The site on this target, a phage ABA sandwich domain-containing protein from Bacillus, mixes acidic, basic and hydrophobic side chains across helices and adjoining loops. A binder has to cover that surface while accommodating charges of both signs, and any polar group it buries needs a partner to replace the water it loses.

Target sequence: MKSSEVNKLIASTVLGYEVTEHFIVREGRRSGIPTYNNNLAHAWKVVEKMKDDYGFNFELSADSDHYLGYRCRFQLNEVNFSTTDEDPASAICIAALQAIKELRK

The starting binder is a nanobody (VHH) of 119 residues: EVQLQESGGGLVQAGGSLRLSCAASGRTKGTYAMGWFRQAPGKEREFVAEIKLARGRTYYADSVKGRFTISRDNAKNTVYLQMNSLKPEDTAVYYCAAKDIGFVNYRYWGQGTQVTVSS

Folding the sequences together gives this model.
């Protein structure tokens, strides 16, 4: 999945914004789609939404003995999803998307 | 597939109090916020209050701050709106509403309960 597609899916399916090809649309205003999956400050907004609004348990860890980098885990009720990535922002975004997809199933 | 049932409306004197209740049933596991809206005759429906269910954070319209309190029963799928120091301009049909995870807009609505505040 391309980076730009991940960021659009985060904005629309995790954060719940109306999203066009290039913009978030809010109350008639347009803004660019943040790079959630490669900017940790933007990814942290995803963490806050998942944890503080939706109520997921959140874990982010690093394994010093492997090249995998960072592991992110979201858990709520029977949904338990984790993803590993060299980039912690990417790990956060992919885990969030998978957790939301599983919850909506 | 979430059903919302309001109760507690009625007639009350200005300065009085009422407590509205909203019971949620059905597929409620995906709901992360519940709120109250109101609509007076001839006016658009307006936001009153919201509670985020995970941590209990609350939000209020300026017109009701300090007078209204939204709360939740942790053991039930029920939210409350405590309305104190009621004014005639609070007269409206009050609607309960709920949000699903992944949406910013309210998707489920109750049928409404009438609140009438007399002078």
């Amino acid at each position: 999945m391309k980076s730009s597609e991940v960021n659009k899916l985060i904005a629309s399916t995790v954060l719940g914004y109306e999203v066009t090809e290039h913009f978030i649309v809010r109350e008639g205003r347009r803004s660019g789609i943040p790079t959630y999956n490669n900017n940790l400050a933007h990814a942290w907004k995803v963490v806050e939404k998942m944890k503080d609004d939706y109520g997921f348990n959140f874990e982010l860890s690093a394994d010093s003995d492997h090249y995998l980098g960072y592991r992110c885990r979201f858990q709520l009720n029977e949904v338990n999803f984790s993803t590993t990535d060299e980039d912690p922002a990417s790990a956060i975004c992919i885990a969030a998307l998978q957790a939301i997809k599983e919850l909506r199933k | 597939e979430v059903q919302l049932q309001e109760s507690g409306g009625g007639l009350v004197q200005a300065g009085g109090s009422l407590r509205l209740s909203c019971a949620a049933s059905g597929r409620t596991k995906g709901t992360y916020a519940m709120g109250w809206f109101r609509q007076a005759p001839g006016k658009e429906r307006e936001f009153v209050a919201e509670i985020k269910l995970a941590r209990g954070r609350t939000y209020y319209a300026d017109s009701v701050k300090g007078r209204f309190t939204i709360s939740r029963d942790n053991a039930k799928n029920t939210v409350y709106l405590q309305m104190n120091s009621l004014k005639p301009e609070d007269t409206a049909v009050y609607y309960c509403a709920a949000k699903d995870i992944g949406f910013v807009n309210y998707r489920y609505w109750g049928q409404g309960t009438q609140v009438t505040v007399s002078s």

Numbering runs sequentially along each chain and follows no antibody scheme. All structures and all changes in binding described here are computed, and none has been checked by experiment.

At the start, the binder's Tyr32 in CDR1 lies against target Asp53 and Tyr54. In CDR2, Lys52 and Arg55 form salt bridges with target Asp53 and Asp52, respectively. CDR3 residues Ile101 to Val104 reach target Gly16, Tyr17, Tyr54, Leu103 and Arg104. Each variant is compared with the baseline, the best design up to that point.

## Variant 1: F103E

F103E in CDR3 brings a large predicted loss. The binder's Phe103 rests against target Arg104, whereas with glutamate the complex cannot be modelled reliably. An acid might seem a natural partner for arginine, but the result suggests that this position needs nonpolar surface. The baseline keeps phenylalanine.

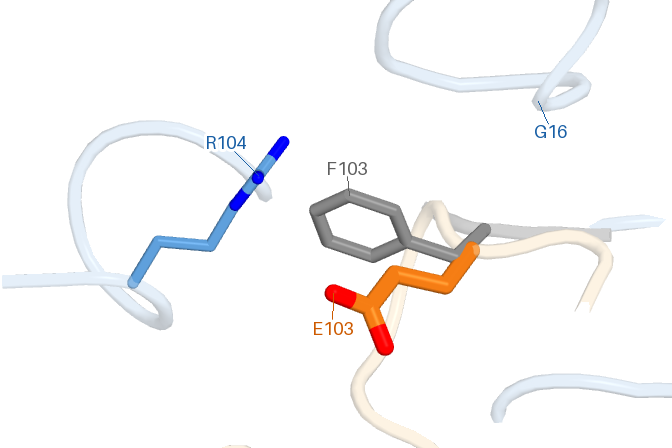
F103E beside target Gly16 and Arg104, with the old side chain in gray, the new one in orange and target residues in blue. These views use one predicted model apiece and draw its polar contacts as dashes; the description keeps to bonds found in a majority of the models.

## Variant 2: N105G

With N105G in CDR3, predicted binding is stronger. The binder's Asn105 makes no consistent contact, and glycine only grazes target Gly16. Elsewhere, binder Ile101 gains contact with target Ile100, Lys52 comes near the similarly charged target Lys49, and Gly102 loses its backbone hydrogen bond to target Tyr54. The benefit is probably indirect, with glycine's flexibility letting the loop settle differently. N105G enters the baseline.

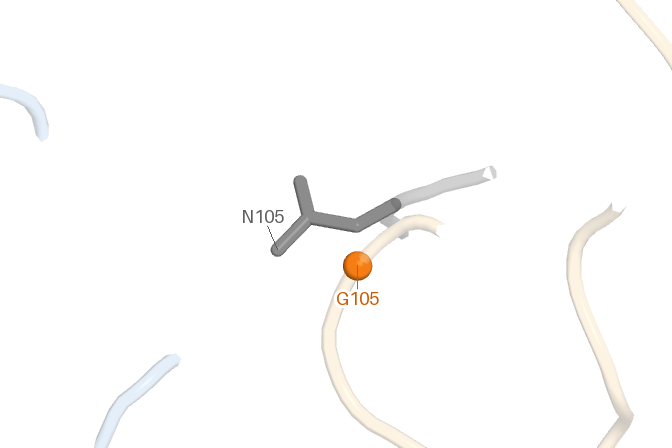
N105G, with no target residue close enough to be drawn.

## Variant 3: K52Y

K52Y in CDR2 leaves computed binding essentially unchanged. Tyrosine preserves the contact with target Asp53, giving up both the salt bridge to it and the proximity to the positive target Lys49. The lost attraction and the relieved repulsion may roughly cancel. Lysine stays.

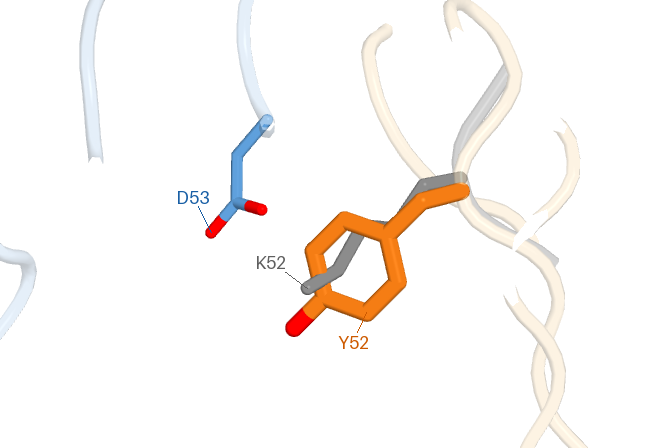
K52Y next to target Asp53.

## Variant 4: G102L

Computed binding goes down sharply with G102L in CDR3. The binder's Gly102 forms a backbone hydrogen bond to target Arg104, which leucine exchanges for a packing contact. Binder Phe103 loses its own contact with that arginine, and Arg55 no longer lies against target Asp52, although it gains a hydrogen bond to the backbone of target Lys51. The loop appears to have little room for a bulky side chain here, and glycine is retained.

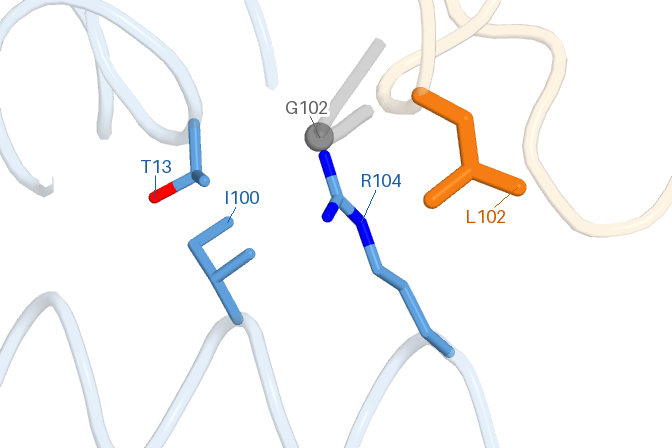
G102L among target Thr13, Ile100 and Arg104.

## Variant 5: Y32E

Y32E in CDR1 is predicted to be harmful. Like tyrosine, glutamate touches target Asp53 and Tyr54, and it adds a salt bridge with target Lys49. However, it also places a negative charge beside Asp53 and removes a broad aromatic surface, costs that evidently outweigh the new ion pair. The baseline is unchanged.

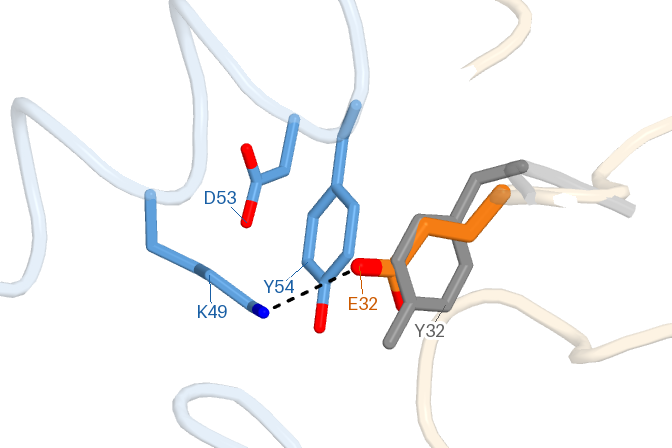
Y32E with target Lys49, Asp53 and Tyr54.

## Variant 6: F103L

F103L in CDR3 yields a predicted gain. Leucine sits against target Arg104 as phenylalanine does, so the contacts do not explain the improvement, though a smaller nonpolar group may fit the arginine's aliphatic stem better. Binder Gly102 also loses its hydrogen bond to Arg104, which suggests that losing this bond is not by itself the problem in G102L. F103L is carried forward.

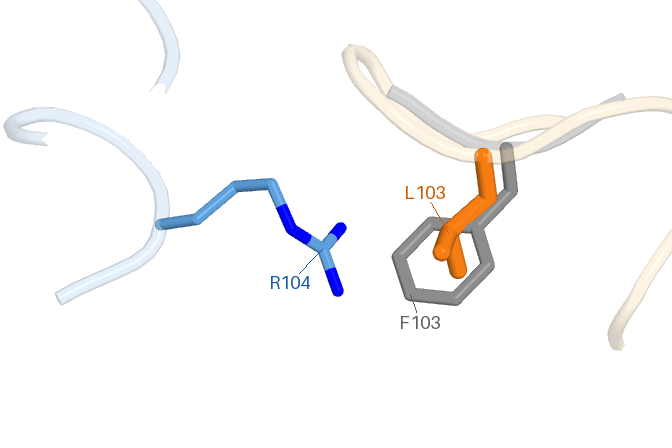
F103L alongside target Arg104.

## Variant 7: A54R

Predicted binding is weaker with A54R in CDR2. The binder's alanine lightly brushes target Asp52, Asp53, Tyr54 and Gly55. Arginine settles against Gly55 but forms no salt bridge with either aspartate. Binder Tyr32 gains contact with target Lys49, while Lys52 loses its packing against target Asp53 and Gly102 loses a backbone hydrogen bond with target Thr13. The long side chain may disturb its neighbours without finding a partner for its charge. Alanine remains.

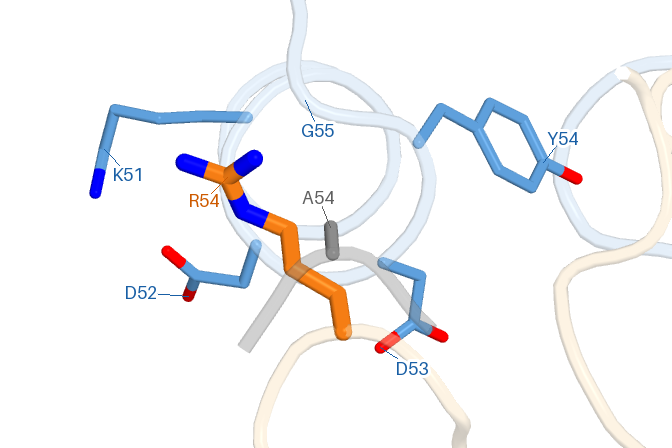
A54R near the target stretch from Lys51 to Gly55.

## Variant 8: I101K

For I101K in CDR3, the predicted loss is severe. The binder's Ile101 nestles among target Tyr54, Ile100 and Leu103, and its backbone hydrogen-bonds to target Arg104. The lysine variant gives no dependable binding arrangement, plausibly because a charged, flexible chain is a poor match for this hydrophobic pocket. It is discarded.

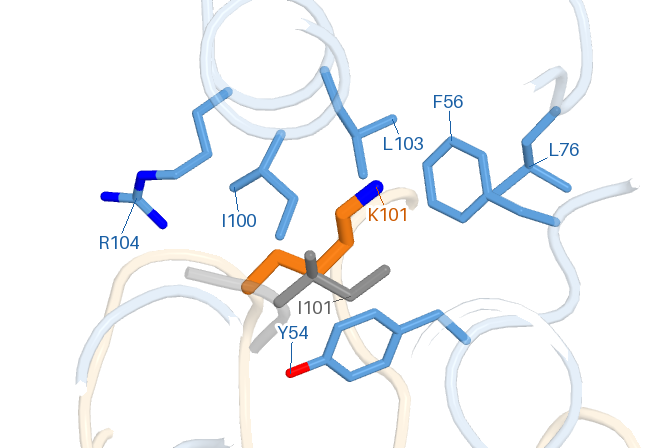
I101K laid onto the earlier design's pose, with target Tyr54, Phe56, Leu76, Ile100, Leu103 and Arg104.

## Variant 9: K29R

K29R in CDR1 is predicted to be harmless, with no clear benefit. Both side chains form a salt bridge with target Glu78. Arginine also touches target Leu103 and hydrogen-bonds to its backbone, but such contacts may be worth little if they stay exposed to water. The baseline keeps lysine.

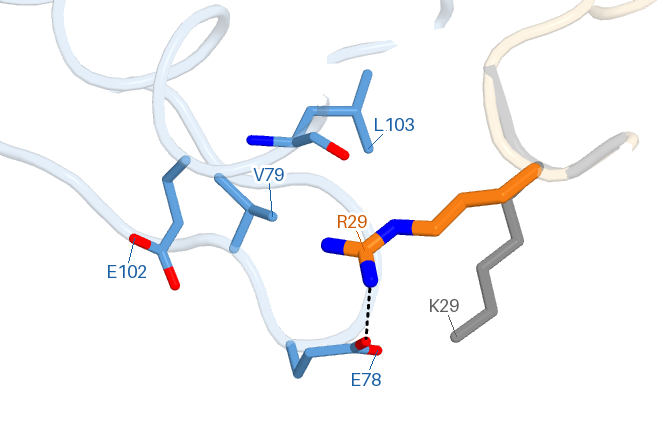
K29R with target Glu78, Val79, Glu102 and Leu103.

## Variant 10: Y32Q

Y32Q in CDR1 makes predicted binding much weaker. Tyrosine's contacts with target Asp53 and Tyr54 give way to a complex too uncertain to interpret. Because glutamine is neutral, charge repulsion cannot be the common cause of the losses at this position, and the missing ring is the likelier one. Tyrosine stays.

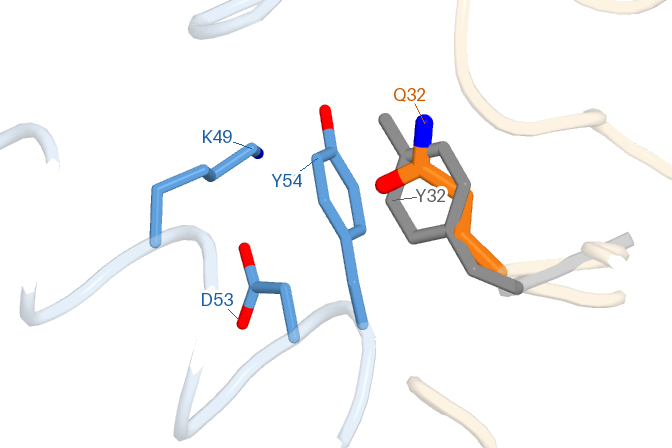
Y32Q beside target Lys49, Asp53 and Tyr54.

## Variant 11: I101L

With I101L in CDR3, computed binding goes down steeply. Leucine still reaches target Tyr54 and Leu103, but it loses target Ile100 and trades the hydrogen bond to target Arg104 for a packing contact. The whole binder shifts: its Lys29 meets target Lys105, its Arg55 meets target Gly55, and its Leu103 leaves Arg104. Since leucine and isoleucine differ only in branching, the pocket seems to select for shape as well as hydrophobicity. Isoleucine is retained.

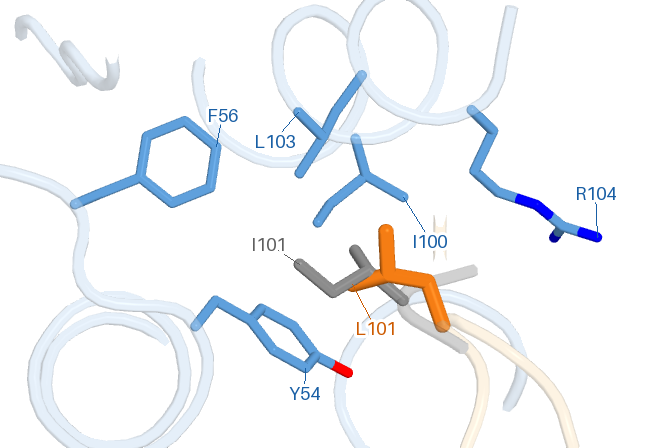
I101L among target Tyr54, Phe56, Ile100, Leu103 and Arg104.

## Variant 12: G30L

G30L in CDR1 is predicted to be helpful. The binder's glycine has no lasting contact, whereas leucine lies across target Leu103 and Arg104. It probably extends the nonpolar cover that CDR3 already gives these two residues, enough to offset the loss of the backbone hydrogen bond between binder Gly102 and target Thr13. G30L joins the baseline.

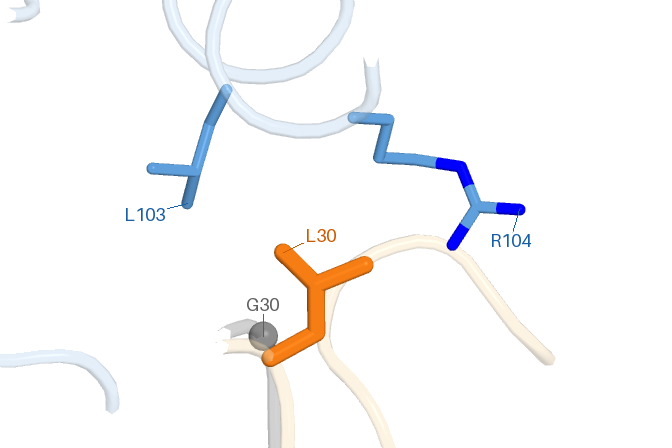
G30L next to target Leu103 and Arg104.

## Variant 13: V104F

V104F in CDR3 results in a predicted loss. The binder's Val104 fits against target Ser12, Gly16, Tyr17 and Glu18, while phenylalanine keeps only the last two. The ring may be too large to sit close to this surface, and the return of the hydrogen bond between binder Gly102 and target Thr13 does not compensate. Valine stays.

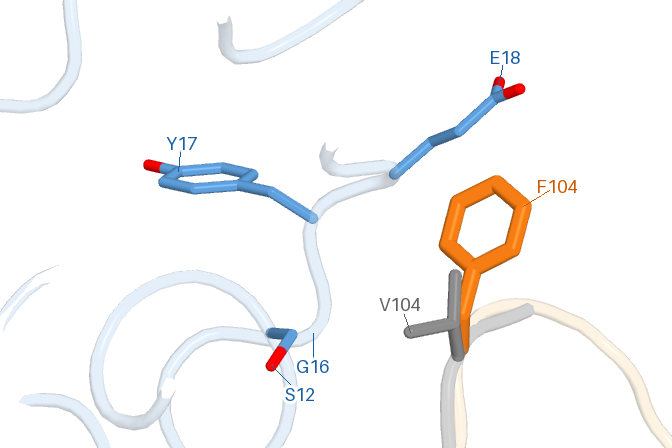
V104F with target Ser12, Gly16, Tyr17 and Glu18.

## Variant 14: V104P

Computed binding goes down with V104P in CDR3. Proline only skims the four target residues that valine engages closely. Its ring folds back onto the backbone and restricts the loop, so it probably cannot reproduce valine's fit despite a similar size. The baseline is unchanged.

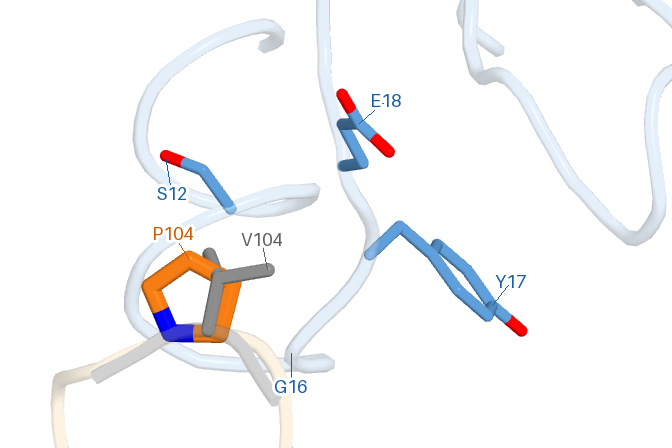
V104P near target Ser12, Gly16, Tyr17 and Glu18.

## Variant 15: L30Y

L30Y in CDR1 weakens predicted binding. Tyrosine touches the same target residues as leucine, Leu103 and Arg104, so the contacts leave the difference unexplained. A compact aliphatic group may suit this spot better than a flat ring. Leucine is kept.

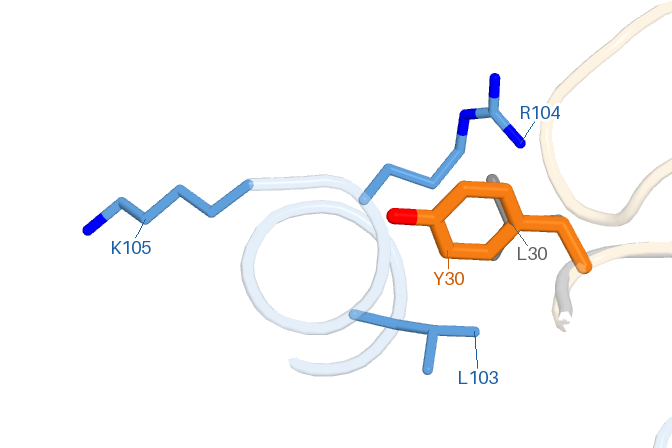
L30Y beside target Leu103, Arg104 and Lys105.

## Variant 16: Y32T

The predicted loss from Y32T in CDR1 is large. In this baseline, tyrosine spans target Lys49, Asp53 and Tyr54, and the shorter threonine reaches only Tyr54. Binder Leu103 also parts from target Arg104, and binder Val104 from target Glu18, suggesting that the ring helps to seat the wider interface. The replacement is not adopted.

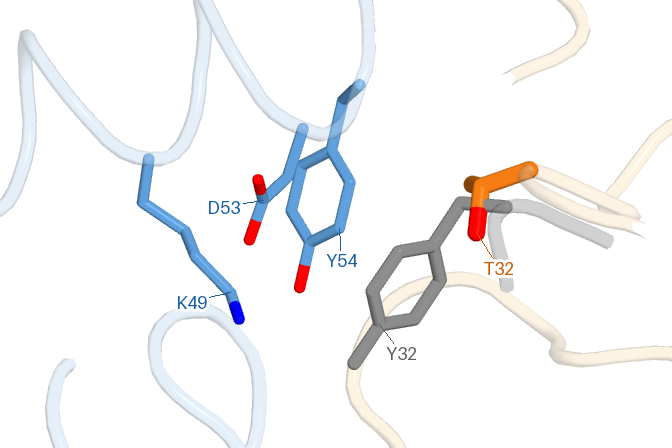
Y32T with target Lys49, Asp53 and Tyr54.

## The resulting design

The best design carries G30L+F103L+N105G. Its predicted binding is much stronger than that of the starting nanobody, and its interface is modelled with confidence.

Final sequence: EVQLQESGGGLVQAGGSLRLSCAASGRTKLTYAMGWFRQAPGKEREFVAEIKLARGRTYYADSVKGRFTISRDNAKNTVYLQMNSLKPEDTAVYYCAAKDIGLVGYRYWGQGTQVTVSS

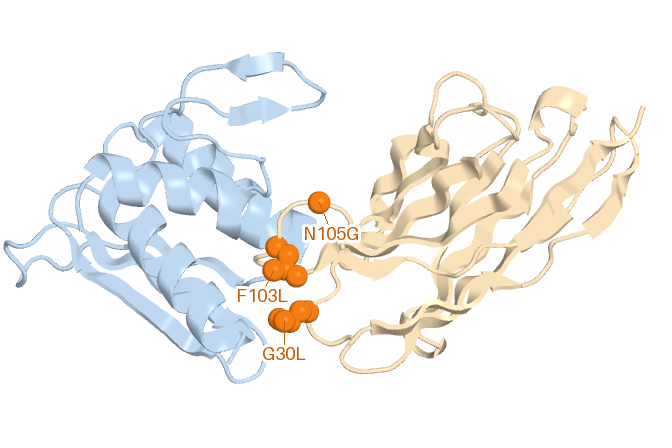
The whole final complex, with the target in pale blue, the binder in pale orange and the side chains that differ from the start as orange spheres.

## What the target asks of a binder

The predictions favor closely fitted, largely nonpolar contacts, even beside charged target residues. The most sensitive binder positions include Ile101, whose particular branching suits the pocket of target Tyr54, Ile100 and Leu103, and Tyr32, whose ring spans target Lys49, Asp53 and Tyr54. Leucines at binder positions 30 and 103 cover target Arg104 and are preferred to the aromatic residues tried there. Valine at binder position 104 suits target Ser12 and the Gly16 to Glu18 loop, while glycine is favored at binder positions 102 and 105.

Binder Lys52 and Arg55 pair with target Asp53 and Asp52, although the first salt bridge appears dispensable and Arg55 is untested. The predictions argue against charge at binder positions 32, 101 and 103, against bulky side chains at 54, 102 and 104, and against proline at 104. They also caution against assuming that an extra salt bridge or a conservative replacement preserves the fit.